Biochemist: A loop tryptophan stands out at this site on a bacterial SAM-dependent methyltransferase.

The target sequence is: MLLYFLRNPRRIGTLCSSSKELSCAITNNIGLENAQYIAEIGPGLGVFTQEILRKKNKNAQFFAIEINTKIAKKLQEKLMDVEVENESAEKLLQIMKRKQIEYLDVIVSGLPWSVFSQKEQDCLLDCIHEGLRDNGCFATFAYIFPTPQAKKFKKKLFKYFKNVRISKIIWNNFPPAYVYYCKK

The starting 63-residue minibinder is: MVSREEAIKRYYLLIRWLRENGYEKSAAAIEEMKDDEDAVVDFVRTLLDISGEEIDEILKEVE

Modelled complex:
Amino acid sequence: MLLYFLRNPRRIGTLCSSSKELSCAITNNIGLENAQYIAEIGPGLGVFTQEILRKKNKNAQFFAIEINTKIAKKLQEKLMDVEVENESAEKLLQIMKRKQIEYLDVIVSGLPWSVFSQKEQDCLLDCIHEGLRDNGCFATFAYIFPTPQAKKFKKKLFKYFKNVRISKIIWNNFPPAYVYYCKK
Amino acid sequence: MVSREEAIKRYYLLIRWLRENGYEKSAAAIEEMKDDEDAVVDFVRTLLDISGEEIDEILKEVE
């Protein structure tokens, strides 16, 4: 099974799940308690979304961007306290403008970065970096298994952000994963 | 950068540690690459790049 995912990275999202331990790690010490503007990109079925809702500043404006229409609808029905935008994450800045949000304090990503092309990674990172305030935090995860796309993504994070920290490995996640904590 | 021989040694020590600590699913998944030496070496070198201090601590527990 693992070798299949290493050779077919676009299939990673179909058989993988995010653990409670990963959701705790990706939302830990990223400033949710004091953030006024929060976005989540690629929330899926809301594993990280629920942890964000639990940890965030009560008065924070929080929205999620989910490209899959069925998933976005299901998430919105499940979690009425989050505004779910059924759009491409490439529209982040346009969505912010529509919501009259000038900057984001925190962005959390559940996106499978290793399956994106270099152009897709660049486009999304450009939007994320532009949307963050100075010293804003971008948190995302990666699986421990190397792929060329995952290695290139790591290098991009260190180029886009002035500080990048990496969590301990979450061995209870399947596949095992770790978190990048990036500061603008 | 660790040698190929050292990477292979660490790979098996990691699998042992994972099993001893109850991470059987992760151990089994990682063990699937055992017959592809280049994949094993690349995997261990990548792990050390990600979290070398954590990996060093883990491997001391099984040595």

How do they meet?

Structural biologist: The binder's helices surround target Trp171 and reach a hydrophobic patch that includes Ile144, Phe145 and Phe174. Every structure and outcome here is computed rather than measured. Mutations are always in the binder, and the residues they touch are the target's.

Biochemist: What does Ser26Phe/Ile50Leu do?

Structural biologist: Ser26 hydrogen-bonds to the Trp171 backbone and touches Pro176, while Ile50 meets Tyr178. Predicted affinity decreases. Leu50 keeps its partner, but Phe26 trades the hydrogen bond for hydrophobic contacts, and binder Leu14 loses Trp171. The ring may crowd the interface.

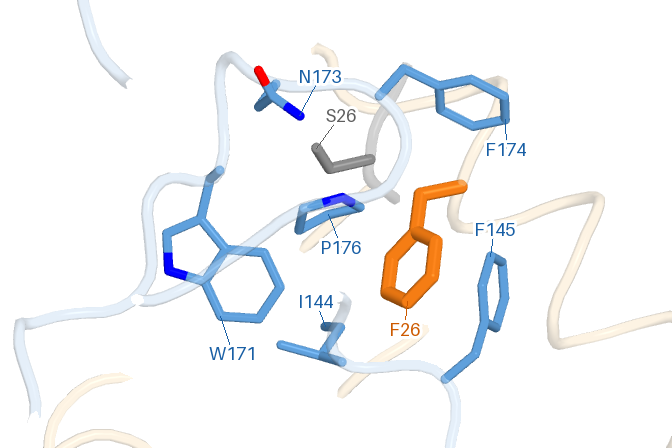
Ser26Phe near Trp171, Phe174 and Pro176, with the old side chain gray, the new one orange and target residues blue. Here and below, any dashes link polar atoms that lie close in one sampled model; the text counts only contacts that most of the models share.

Biochemist: And Asp36Phe?

Structural biologist: Asp36, in a loop, has no steady partner. Predicted affinity is about the same. Phe36 reaches Leu3, a contact perhaps too peripheral to matter.

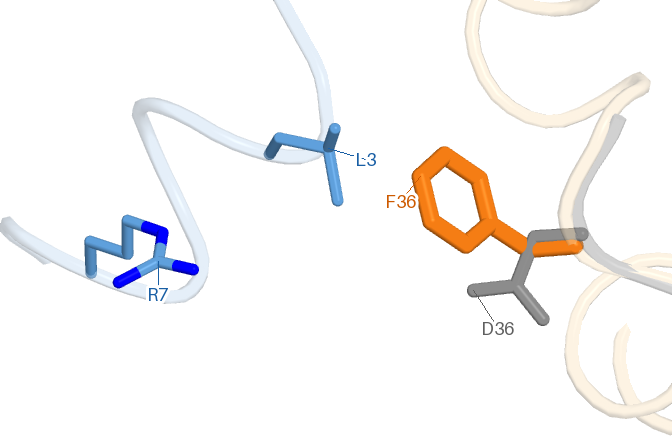
Asp36Phe beside target Leu3 and Arg7.

Biochemist: What about Ile50Trp/Glu54Asp?

Structural biologist: Ile50 rests against Tyr178; Glu54 touches Lys168 and hydrogen-bonds to Trp171 and the Ile169 backbone. Predicted affinity decreases. This design cannot be placed reliably, so excess bulk or shortened reach are only guesses.

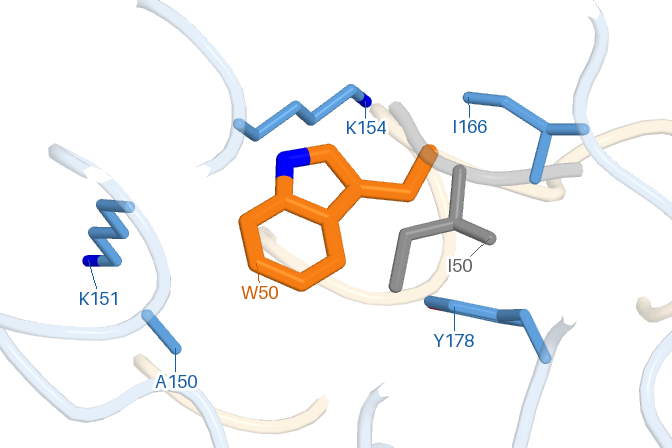
Ile50Trp near target Lys154, Ile166 and Tyr178.

Biochemist: How does Tyr23Arg/Asp36Pro fare?

Structural biologist: Both sit in loops, Tyr23 against Trp171 and Asn172, Asp36 without a partner. There is a large decrease in predicted affinity. The binding geometry is uncertain; arginine may cover the tryptophan poorly, or proline may distort its loop.

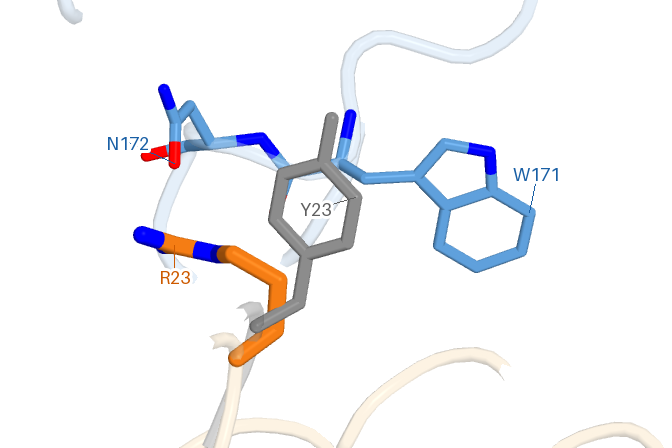
Tyr23Arg, overlaid on the earlier design's pose, beside target Trp171 and Asn172.

Biochemist: And Met33Gln/Phe43Tyr?

Structural biologist: Met33 in helix 2 and Phe43 in helix 3 share Phe145, and Phe43 also meets Ile144. Predicted affinity decreases. No dependable arrangement emerges, but added polarity plausibly suits this greasy patch poorly.

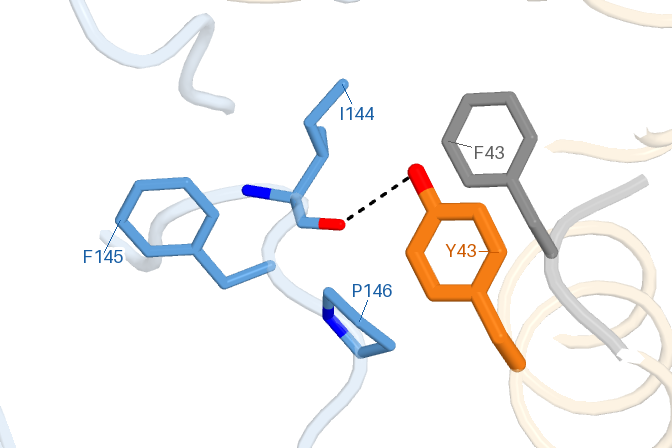
Phe43Tyr near target Ile144, Phe145 and Pro146.

Biochemist: What happens with Tyr23Val/Glu32Phe?

Structural biologist: Tyr23 covers Trp171 and Asn172, while Glu32 hydrogen-bonds to the backbone of Met1 and Leu2. Predicted affinity holds about level. Val23 retains Trp171, and Phe32 lies against Met1 and Leu2, perhaps offsetting the lost bonds.

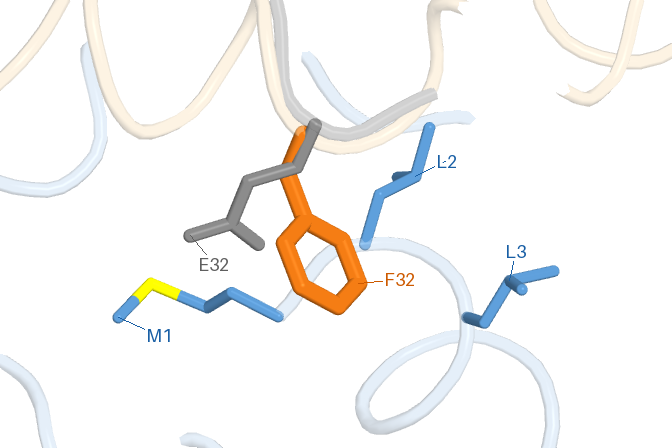
Glu32Phe beside target Met1, Leu2 and Leu3.

Biochemist: What about Ala29Leu?

Structural biologist: Ala29, in helix 2, only grazes Leu2 and Phe174. Predicted affinity increases, and this design replaces the start as the parent sequence. Leu29 reaches Met1, Leu2, Phe145, Phe174 and Pro175, apparently filling a hydrophobic hollow that a methyl group leaves open.

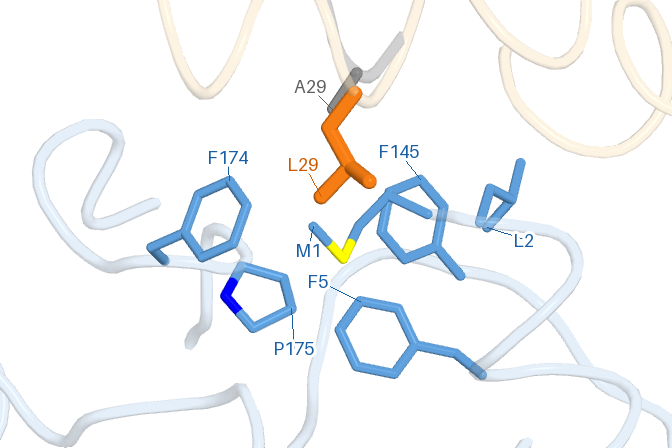
Ala29Leu among target Met1, Leu2, Phe145, Phe174 and Pro175.

Biochemist: And Glu5Lys/Glu54Gln?

Structural biologist: Glu5 has no lasting contact; Glu54, in helix 4, touches Lys168 and bonds to Trp171 and the Ile169 backbone. Predicted affinity hardly moves, so the parent sequence stays. Lys5 remains unpartnered. Gln54 keeps the backbone bond and loses the other, while it and binder Ile50 gain packing against Ile169, possibly an even trade.

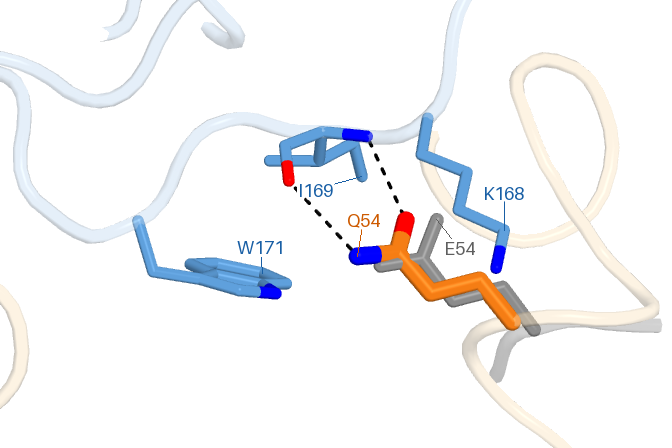
Glu54Gln beside target Lys168, Ile169 and Trp171.

Biochemist: What about Lys25Arg/Glu54Gln?

Structural biologist: Lys25, in helix 2, lies against Phe174, and Glu54 has the same partners as before. Predicted affinity increases, and both mutations enter the parent sequence. Arg25 stays on Phe174, and the changes around Ile169 recur. The previous design points toward arginine, whose flat guanidinium can suit an aromatic ring, although it is never tested alone.

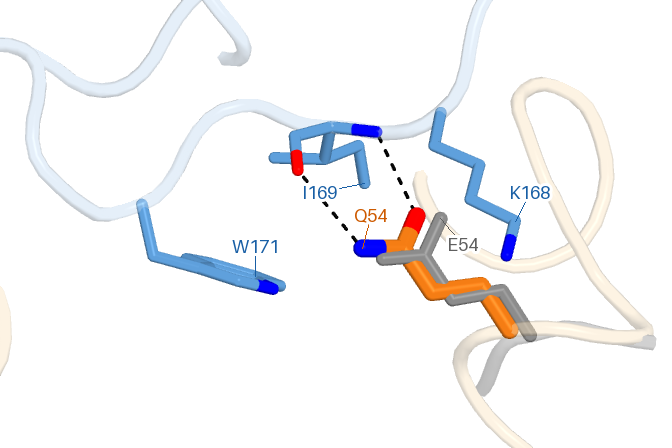
Glu54Gln in this design, with target Lys168, Ile169 and Trp171.

Biochemist: How does Leu29Trp fare?

Structural biologist: Leu29 occupies the hollow between Leu2, Phe145 and Phe174. Predicted affinity decreases. Trp29 adds Ile144 and Pro176, but binder Ile30 and Ser26 lose those respective partners, suggesting that the large ring displaces its neighbours.

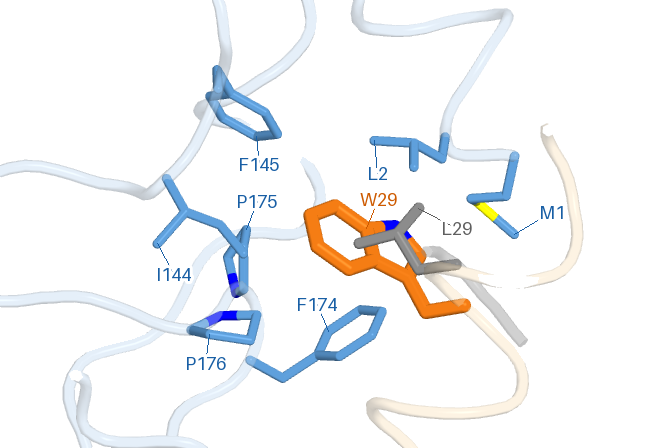
Leu29Trp among target Ile144, Phe145, Phe174 and Pro176.

Biochemist: And Arg25Leu/Ser51Thr?

Structural biologist: Arg25 contacts Phe174, and Ser51, in a loop, contacts Ile169. The result is a decrease in predicted affinity. Both replacements keep their partners, and binder Gln54 gains a bond to the Ser167 backbone, but it and Ile50 lose packing against Ile169. That loss or the missing guanidinium could be responsible.

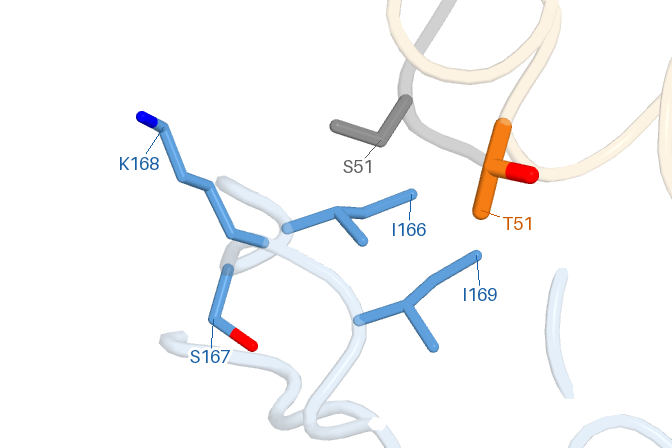
Ser51Thr near target Ser167, Lys168 and Ile169.

Biochemist: What does Ser51Met do?

Structural biologist: Ser51 again starts against Ile169. Predicted affinity decreases sharply. Met51 reaches Ile169 and Tyr178, and the binder backbone gains bonds to Lys154, yet Ile50 and Gln54 stop packing against Ile169 and Ser26 leaves Pro176. The longer side chain probably shifts how the binder sits.

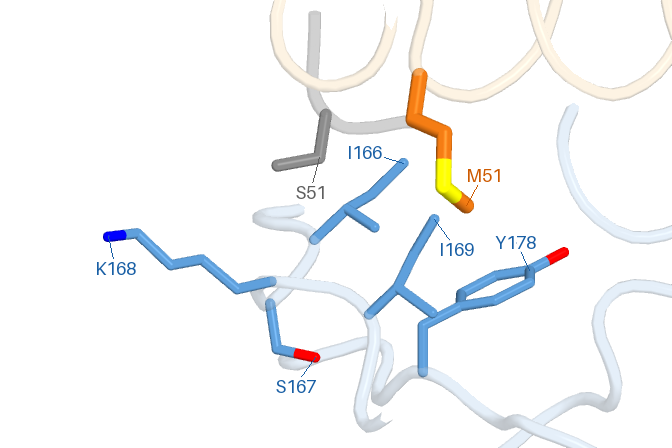
Ser51Met near target Ile169 and Tyr178.

Biochemist: What about Ile30Val/Met33Trp?

Structural biologist: In the parent sequence, these helix 2 residues touch Ile144 and Leu2, respectively. Predicted affinity decreases greatly. Val30 scarcely reaches Ile144, and although Trp33 meets Leu2 and Phe145, binder Leu29 loses Leu2 and Ile55 loses Trp171. A gap beside new bulk may upset the fit.

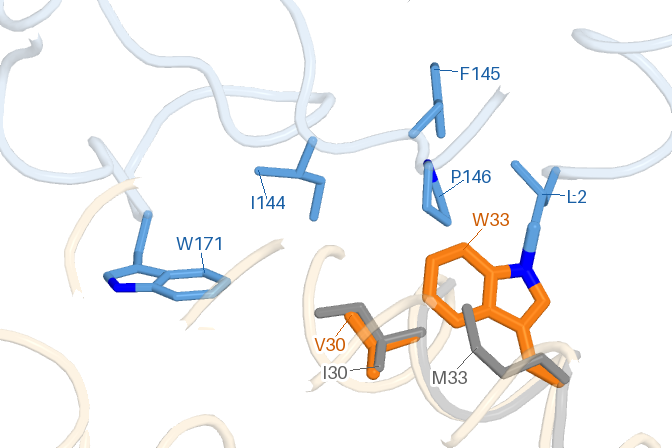
Ile30Val/Met33Trp near target Leu2, Ile144 and Phe145.

Biochemist: And Tyr23Leu/Thr46Asn?

Structural biologist: Tyr23 lies against Trp171 and Asn172, and Thr46, in helix 3, against Pro146. A large increase in predicted affinity makes this the parent sequence. Those contacts persist, and Asn46 adds a hydrogen bond to the Ile144 backbone, though binder Ser26 loses its bond to Trp171 and Ser51 leaves Ile169. The amide may anchor helix 3, or leucine may fit the tryptophan better; their contributions cannot be separated.

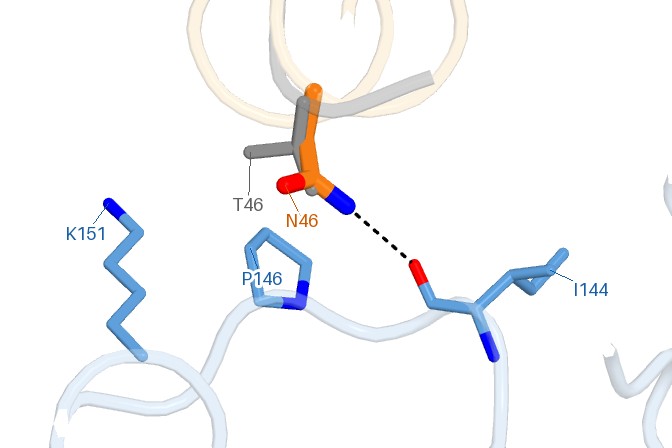
Thr46Asn beside target Ile144, Pro146 and Lys151.

Biochemist: What happens with Asp42Gln/Ile55Phe?

Structural biologist: Asp42 forms a salt bridge with Lys151, and Ile55, in helix 4, touches Trp171. Predicted affinity decreases. Gln42 meets Pro146 instead, and Phe55 finds no steady partner. Losing either the charge pair or the tryptophan contact could explain it.

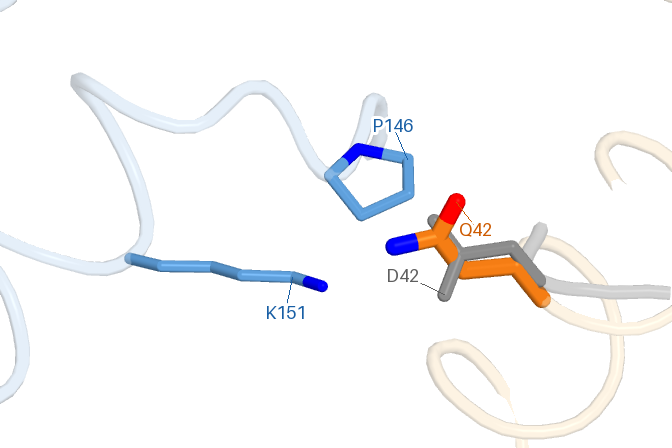
Asp42Gln near target Pro146 and Lys151.

Biochemist: How about Glu5Lys/Leu14Ile?

Structural biologist: In helix 1, Glu5 is unpartnered and Leu14 touches Trp171. Predicted affinity is essentially unchanged. Lys5 gains no steady contact, and Ile14 keeps Trp171, so either aliphatic shape seems acceptable.

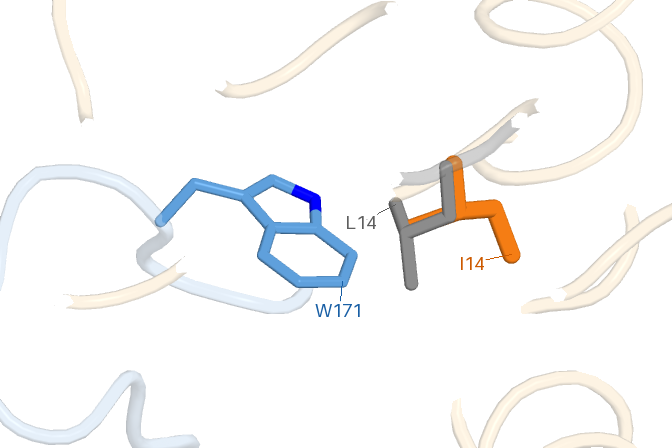
Leu14Ile beside target Trp171.

Biochemist: And Glu53Asp?

Structural biologist: Glu53, in helix 4, makes no consistent target contact. Predicted affinity stays much the same. Asp53 makes none either and preserves the charge, which probably explains the indifference.

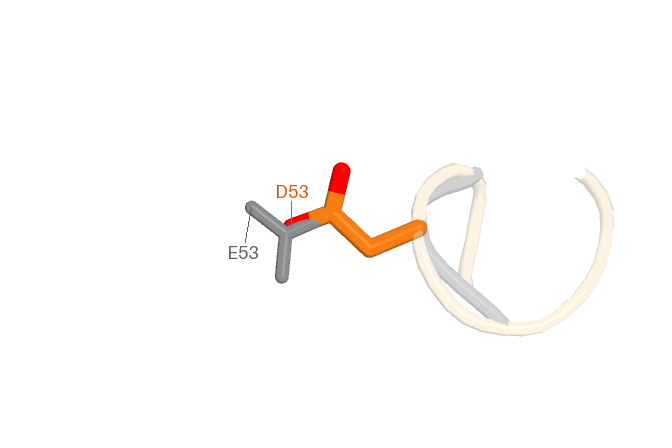
Glu53Asp, with no target residue close enough to draw.

Biochemist: What does Leu29Met/Leu47Trp do?

Structural biologist: Leu29 fills its hollow, now including Phe5, while Leu47 in helix 3 bridges Ile144 and Trp171. Predicted affinity decreases steeply. Met29 gains Pro176 but loses Phe5 and Phe145, and Trp47 exchanges Ile144 for Ile169. Binder Ile30 and Met33 also lose Phe145. Hydrogen bonds to Trp171 return, but apparently cannot make up for the poorer hydrophobic packing.

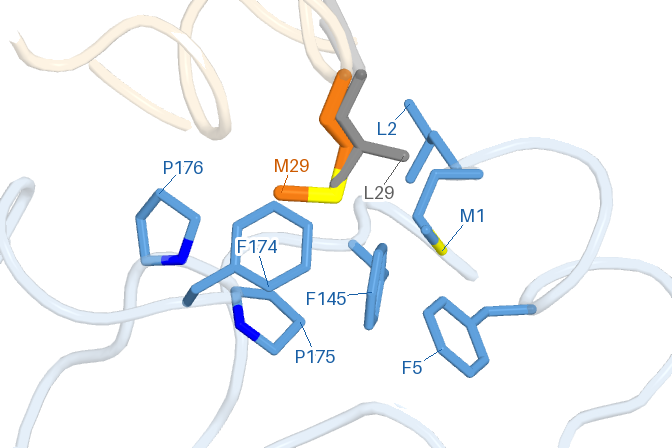
Leu29Met among target Leu2, Phe5, Phe145 and Phe174.

Biochemist: Which design is best overall?

Structural biologist: The one carrying Tyr23Leu/Lys25Arg/Ala29Leu/Thr46Asn/Glu54Gln. Its predicted affinity is far above the start's, and its interface is modelled with confidence.

Its sequence is: MVSREEAIKRYYLLIRWLRENGLERSAALIEEMKDDEDAVVDFVRNLLDISGEQIDEILKEVE

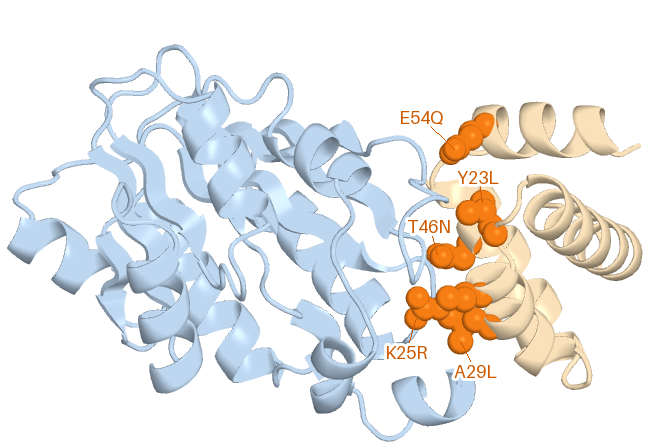
The whole final complex, with the target pale blue, the binder pale orange and side chains that differ from the start as orange spheres.

Biochemist: So what does this target want from a binder?

Structural biologist: The predictions favor a hydrophobic enclosure for target Trp171, built from binder Leu14, Trp17, Leu18, Leu23, Leu47, Ile55 and Ile58. At binder position 29 they prefer leucine to either alanine or tryptophan, with nonpolar Ile30, Met33 and Phe43 helping to cover target Phe145, and Ile50 resting on target Ile169 and Tyr178.

Around that core, the favored design places Arg25 on target Phe174, pairs Asp42 with target Lys151, and uses the amides Asn46 and Gln54 to bond to the target backbone at Ile144 and Ile169.

The predictions argue against tryptophan at binder position 29 and methionine at 51. Less certainly, because the mutations come in pairs, they discourage large aromatics at 26, 33, 47, 50 and 55, added polarity against target Phe145, and loss of the salt bridge. Extra contacts seem to help little when they pull neighbouring side chains off the target.